Client: The target is a DUF2917 domain-containing protein from Comamonadaceae.

Target sequence: MKIQFLNDRLAPDVESQPCVELHHWRILVRGNGDMHLAAQLDSGSLRVTSRLQCMEVSRGMVRTESGRSYRLCAPPEEDELLRPLIELNALRNLLMISGDVSQAIWNAIDAGAWPAGSAVLLPPLQ

Starting minibinder: MKNKYIKVKVNGNIWRIKIRLNDGGKEKEIAEVIFVFPDDGEDDHELKVEIEFDEDLDEDEKRKELVFVLKVLRDFLAKYNKEEAEKLKKQ

Predicted complex (target, then binder):
């Protein structure tokens, strides 16, 4: 088997693509504590985002440092093939990953709110 | 007893990784992987992944081989990145 992981291109400008719907995603934590989305887009392209800044839990919307919004349209990726592929691309881009907060984020989205008495992982918009 | 090992050749931001399996004293190369690492932390990177299988496998066999190789690569890169981060702390 031969596999090549090649840089393809930069993501489109935020003005051209202000919002992306994700059906295949994980949220990973860097060694420095920053959180990032790693995903497969509906086009099949793999994406790793800039640092996550904030989240509108009621809409399942996450905003990155670039200003792009991502709507989380499905539970975190658990497929035995796609999940390690997404994680491997994240490791290639982020160098070190210390955690995964995908399920905690999804639980808040599914409930429409952060659990009472729990730490808020991402601040609300503004 | 099956054992895996990894050979890595580095040329700048390009890594050539060979994954080999030792099965009962016979050694077999199961994958050759090219990694091109990004030069800087750009926002929202896109990745192209190109896969060539060695033989005409059915879809289940292709999936199983790919899952195995991806997990090996993930574990290897996670370990490598952790060790590099630890070296930087000692400096």
């Amino acid at each position: 088997m031969k596999i090549q992981f090649l840089n393809d291109r930069l993501a489109p400008d935020v003005e051209s693509q202000p919002c992306v719907e994700l059906h295949h995603w994980r949220i990973l934590v860097r060694g420095n504590g920053d959180m990032h989305l790693a995903a497969q887009l509906d086009s099949g392209s793999l994406r790793v985002t800039s640092r996550l800044q904030c989240m509108e839990v009621s809409r399942g919307m996450v905003r990155t440092e670039s200003g792009r919004s991502y709507r989380l349209c499905a539970p975190p990726e658990e497929d035995e093939l796609l999940r390690p592929l997404i994680e491997l691309n994240a490791l290639r881009n982020l160098l070190m990953i210390s955690g995964d907060v995908s399920q905690a984020i999804w639980n808040a989205i599914d409930a429409g709110a952060w659990p009472a008495g729990s730490a808020v992982l991402l601040p609300p918009l503004q | 007893m099956k054992n895996k090992y990894i050979k890595v050749k580095v040329n700048g931001n390009i890594w050539r990784i060979k994954i080999r399996l030792n099965d009962g004293g016979k050694e077999k190369e199961i994958a050759e992987v090219i990694f091109v690492f990004p030069d800087d932390g750009e926002d929202d990177h896109e990745l192209k992944v190109e896969i060539e299988f060695d033989e005409d496998l059915d879809e289940d066999e292709k999936r199983k081989e790919l899952v195995f190789v991806l997990k090996v690569l993930r574990d290897f890169l996670a370990k490598y990145n952790k060790e590099e981060a630890e070296k930087l702390k000692k400096q």

Nothing here comes from an assay; all structures and effects on binding are a model's predictions.

What does L to V at binder position 47 do?

Consultant: It is computed to be favorable, and this variant becomes the current lead. On its strand, leucine touches the target's F5, L6, L46, N89 and R92. Valine keeps only the F5 packing and the backbone hydrogen bond to L46. Fewer contacts hardly explain a gain, though valine's preference for strands may help.

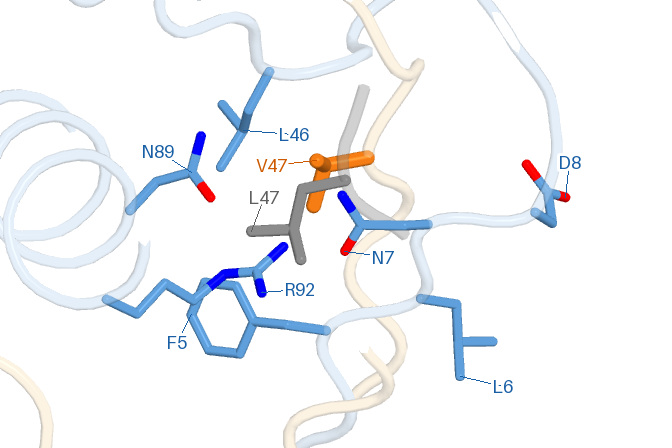
L to V at position 47, with the old side chain gray, the new one orange and target residues, including F5, L46 and R92, blue. Throughout, dashed lines are the polar contacts of just the one model drawn; the text goes by what most predictions agree on, which may be fewer bonds.

Client: What about L to G at position 77 with A to W at position 78?

Consultant: The pair is predicted to destabilize the complex severely. These helix mutations trade leucine's packing against the target's L88, L91 and R92 for a tryptophan reaching its L28, L91 and I97 through G99. Glycine probably leaves a hollow and weakens the helix, but the tryptophan could share the blame.

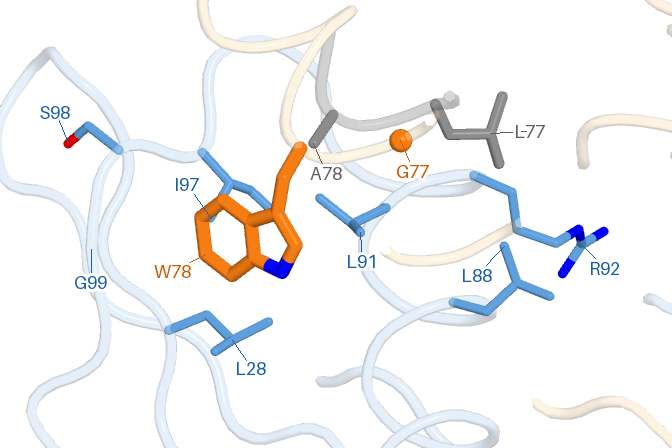
L to G at position 77 and A to W at position 78, with target residues including L28, L88 and L91.

Client: And E to D at position 65 with R to M at position 74?

Consultant: Affinity is expected to stay about the same, so neither is kept. Either acid at helix position 65 only grazes the target's M1. Methionine gives up arginine's salt bridge to the target's E87 but still lies against E87 and L91 and adds L88, so hydrophobic packing may compensate.

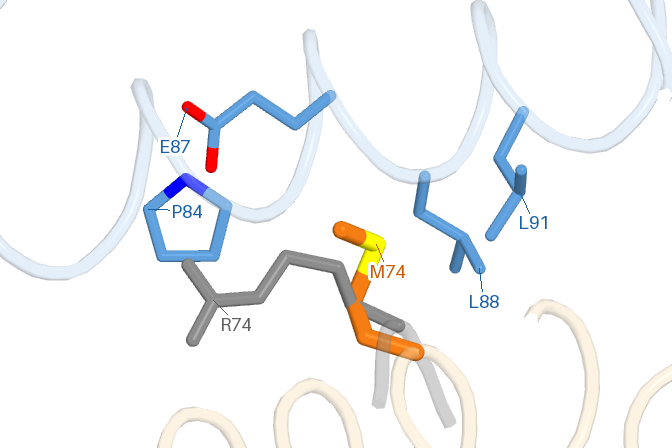
R to M at position 74, with the target's P84, E87, L88 and L91.

Client: How does E to Q at position 50 fare alongside L to A at position 66?

Consultant: This variant is computed to be neutral. Glutamine preserves the strand's backbone bond to the target's Q4 and its contact with L6, neither of which needs a charge. On the helix, alanine loses most of leucine's contact with the target's L81, with no evident net cost.

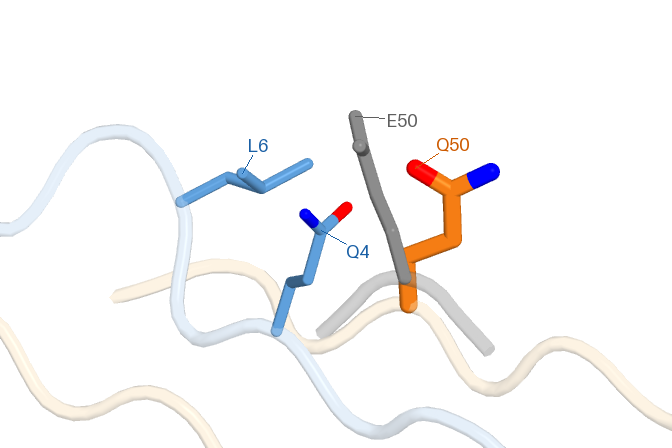
E to Q at position 50, beside the target's Q4 and L6.

Client: What happens with V to K at position 36 and D to E at position 44?

Consultant: Together they are expected to enhance affinity, and both enter the current lead. Lysine retains the strand's contacts with the target's F5 and L6, and its backbone gains a hydrogen bond to R92. In the loop, aspartate already bonds to the target's A11 backbone and forms a salt bridge with R68. The longer glutamate keeps both and adds hydrogen bonds to S50, T64, S66 and Y70. Those hydroxyl groups suit a carboxylate, but this variant cannot assign credit to either mutation.

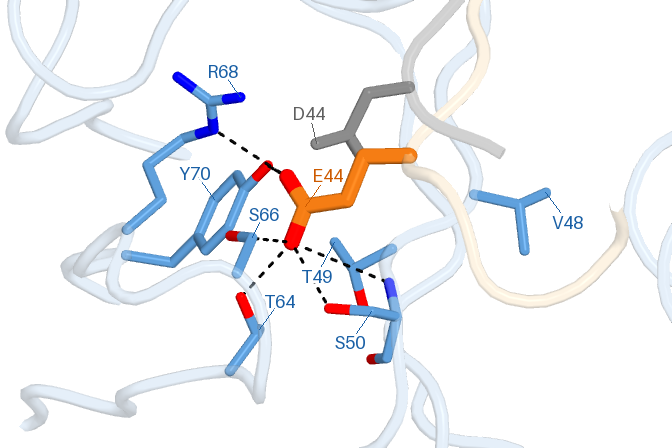
D to E at position 44, among target residues including S50, T64, S66, R68 and Y70.

Client: Does L to F at position 77 matter?

Consultant: The complex is predicted to be about as stable, so leucine stays. Both side chains rest on the target's L88 and L91, suggesting that this hydrophobic patch accepts a ring without rewarding it.

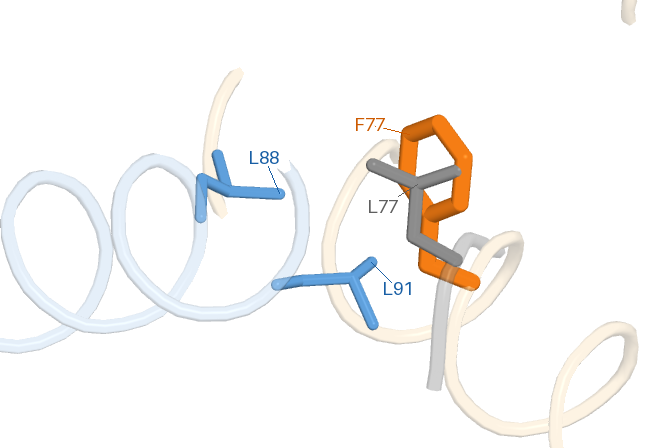
L to F at position 77, beside the target's L88 and L91.

Client: What about E to Y at position 46?

Consultant: That mutation is computed to be strongly unfavorable. Glutamate on this strand lies against the target's R9, S45 and R47, forming a salt bridge with R47. Tyrosine hydrogen-bonds to R9 and touches D8 but loses R47, while the binder's E44 sheds some contacts too. A site flanked by arginines probably needs the negative charge.

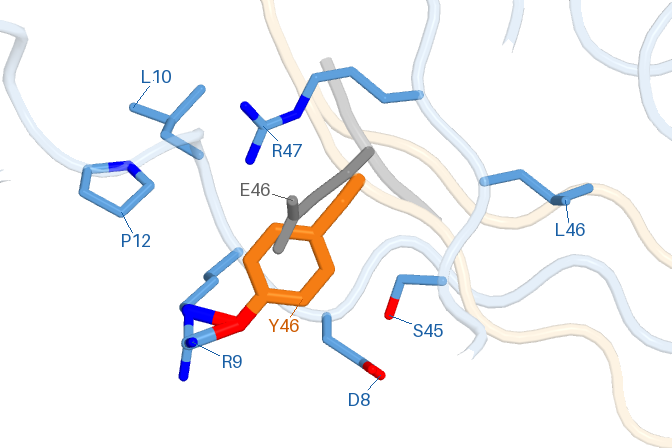
E to Y at position 46, with target residues including D8, R9, S45 and R47.

Client: And V to G at position 47?

Consultant: Glycine is expected to reduce affinity, so valine remains. The backbone bond to the target's L46 survives, but packing against F5 and D8 disappears. Taken with the leucine comparison, this suggests a preference for a compact side chain that still covers F5 and supports the strand.

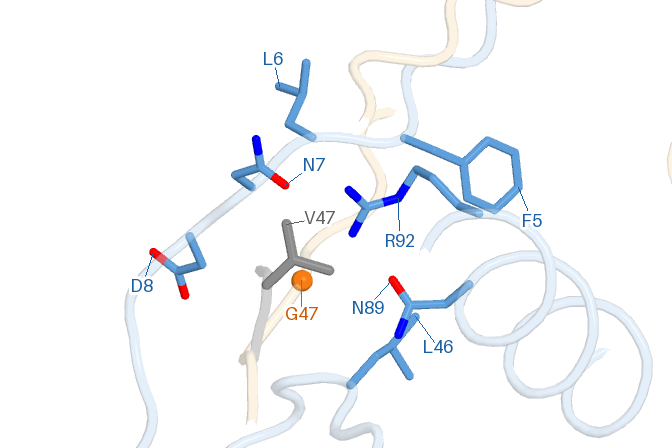
V to G at position 47, with target residues including F5, D8 and L46.

Client: What does E to K at position 42 do?

Consultant: The charge reversal is computed to be neutral and is not kept. This loop glutamate only brushes the target's S50, and lysine finds no lasting partner, so the charge here probably matters little.

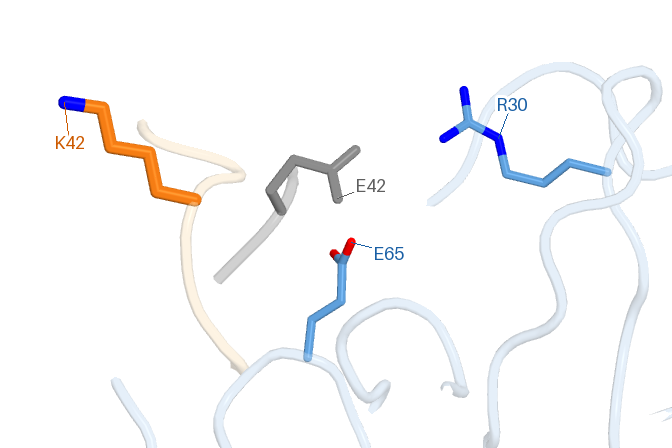
E to K at position 42, with the target's R30 and E65.

Client: How about F to M at position 35?

Consultant: Methionine is predicted to stabilize the complex and joins the current lead. Like phenylalanine, it extends from the strand to the target's F5, L88 and R92. Nearby, the binder's V47 gains contact with the target's R92, and the binder's K48 gains a backbone bond to the target's N7. A flexible hydrophobic chain may let these neighbors settle better than a rigid ring does.

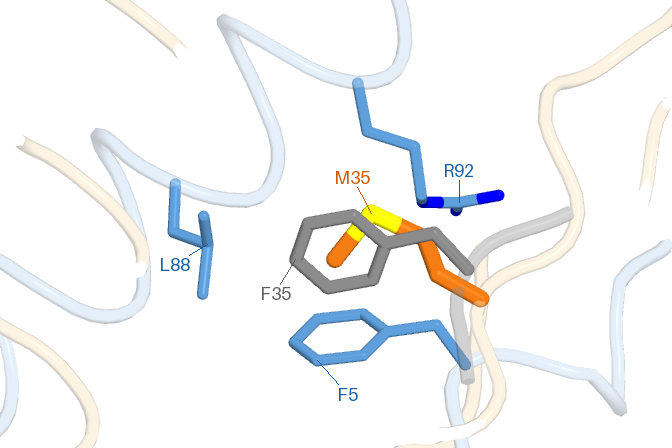
F to M at position 35, among the target's F5, L88 and R92.

Client: What follows from H to D at position 45?

Consultant: It is computed to be unfavorable. Histidine touches the target's L10 and pairs with the V48 backbone. Aspartate exchanges these contacts for hydrogen bonds to N7 and N93 and a salt bridge with R92, while the binder's K36 loses its backbone bond to the target's F5. The new polar contacts seem to come at the expense of strand pairing.

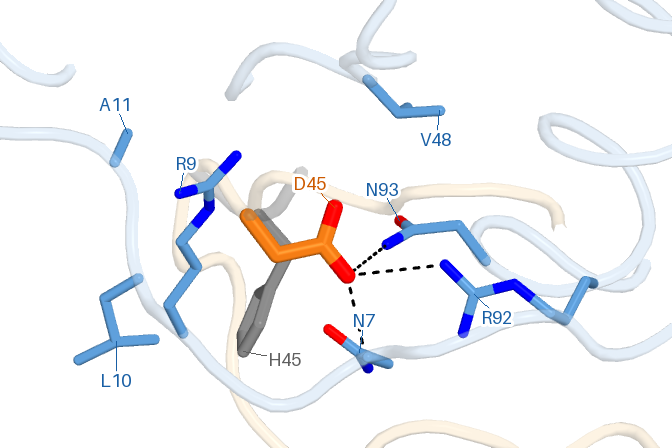
H to D at position 45, with target residues including N7, L10, V48, R92 and N93.

Client: And D to E at position 43?

Consultant: No real change in affinity is expected. Either acid lets the loop lean on the target's L10, so the extra length appears to offer little, and aspartate stays.

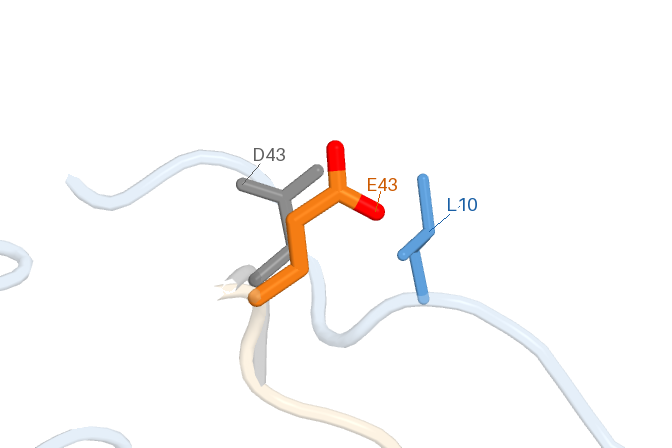
D to E at position 43, beside the target's L10.

Client: What about K to R at position 36?

Consultant: Predicted stability is essentially unchanged, and lysine stays. Arginine keeps the backbone's hydrogen bonds to the target's F5 and R92, swapping contact with L6 for a salt bridge to D8. That trade may simply break even.

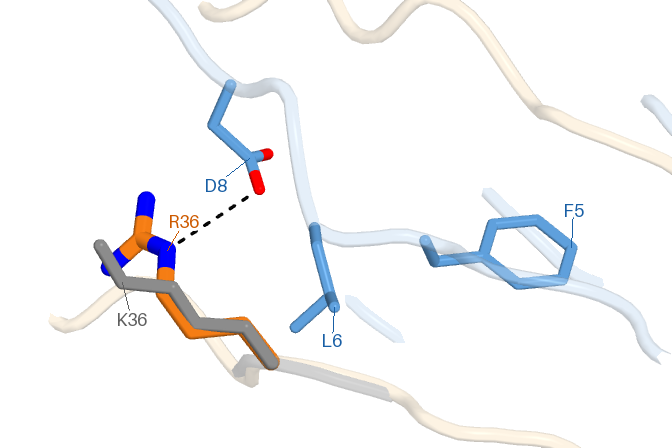
K to R at position 36, with the target's F5, L6 and D8.

Client: How does H to R at position 45 fare?

Consultant: It is computed to be neutral, leaving histidine in place. Arginine loses contact with the target's L10 but holds the backbone bond to V48. Since aspartate loses both, the backbone pairing looks like the more important feature.

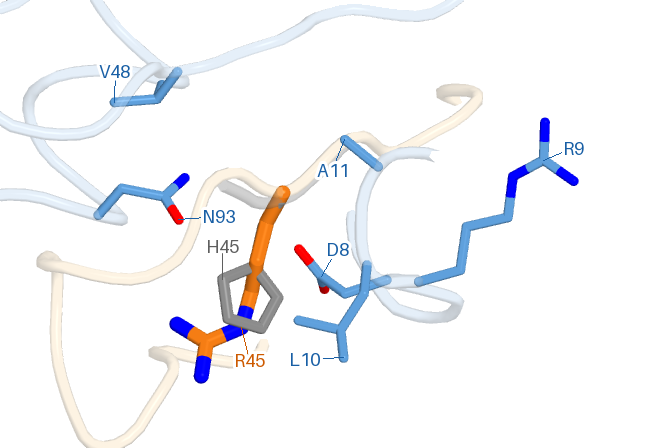
H to R at position 45, with target residues including L10 and V48.

Client: What if E to D at position 44 restores the original residue?

Consultant: Affinity is expected to be similar, and the current lead keeps glutamate. Aspartate lacks the hydrogen bonds to the target's T64 and S66 but still engages A11, S50, R68 and Y70. Either acid seems adequate here, which cautions against crediting glutamate alone for the earlier paired gain.

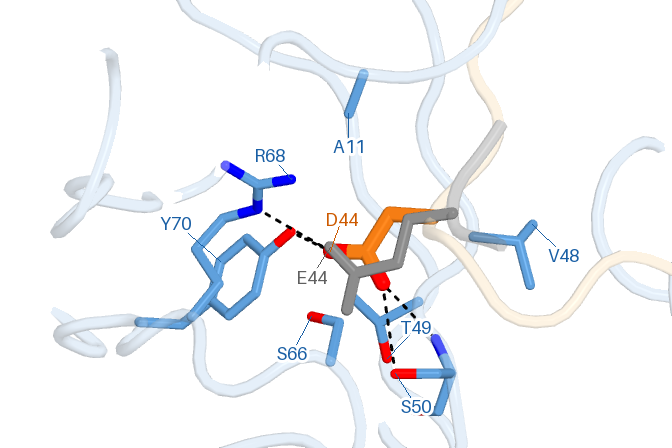
E to D at position 44, with target residues including S50, S66, R68 and Y70.

Client: And H to D at position 45 combined with E to V at position 50?

Consultant: The combination is predicted to destabilize the complex. Valine keeps the backbone bond to the target's Q4 and adds packing on L6. Aspartate again leaves the target's L10 and V48 for R92, and the binder's K36 again loses its bond to the target's F5. The resemblance to the single mutation points to aspartate as the likely cause.

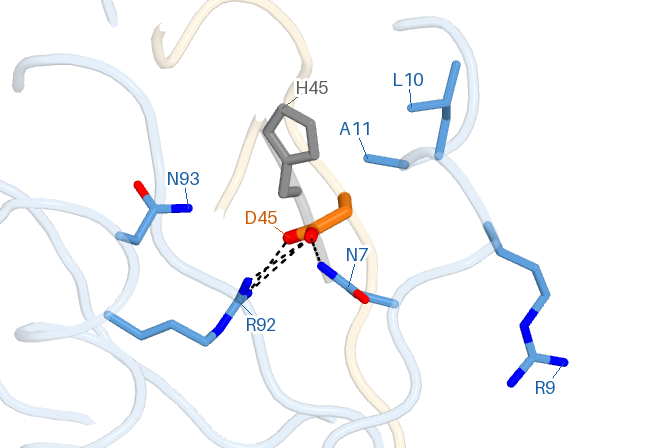
H to D at position 45, with target residues including L10, R92 and N93.

Client: Which design comes out best overall?

Consultant: The one carrying F to M at position 35, V to K at position 36, D to E at position 44 and L to V at position 47. It is computed to be far more favorable than the start, and its interface is predicted with confidence.

Final sequence: MKNKYIKVKVNGNIWRIKIRLNDGGKEKEIAEVIMKFPDDGEDEHEVKVEIEFDEDLDEDEKRKELVFVLKVLRDFLAKYNKEEAEKLKKQ

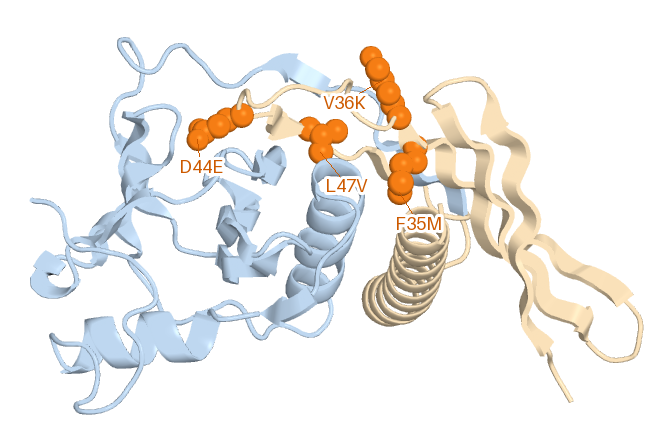
The final complex, with the target pale blue, the binder pale orange and side chains that differ from the start as orange spheres.

Client: So what does this target want from a binder?

Consultant: The predictions favor binder strands that pair with the target's N-terminal backbone and with its L46 and V48. Around the target's F5, they prefer moderately sized hydrophobic side chains: methionine over phenylalanine at binder position 35, and valine over leucine or glycine at 47.

They also favor glutamate at binder position 46, facing the target's R9 and R47, and accept either acid at 44, beside the target's R68 and nearby hydroxyl groups. Lysine or arginine serves at binder position 36, and histidine or arginine at 45. On the helix, leucine or phenylalanine at 77 covers the target's L88 and L91.

They argue against tyrosine at 46, glycine at 47, glycine at 77 combined with tryptophan at 78, and aspartate at 45, whose new salt bridge comes with lost backbone pairing.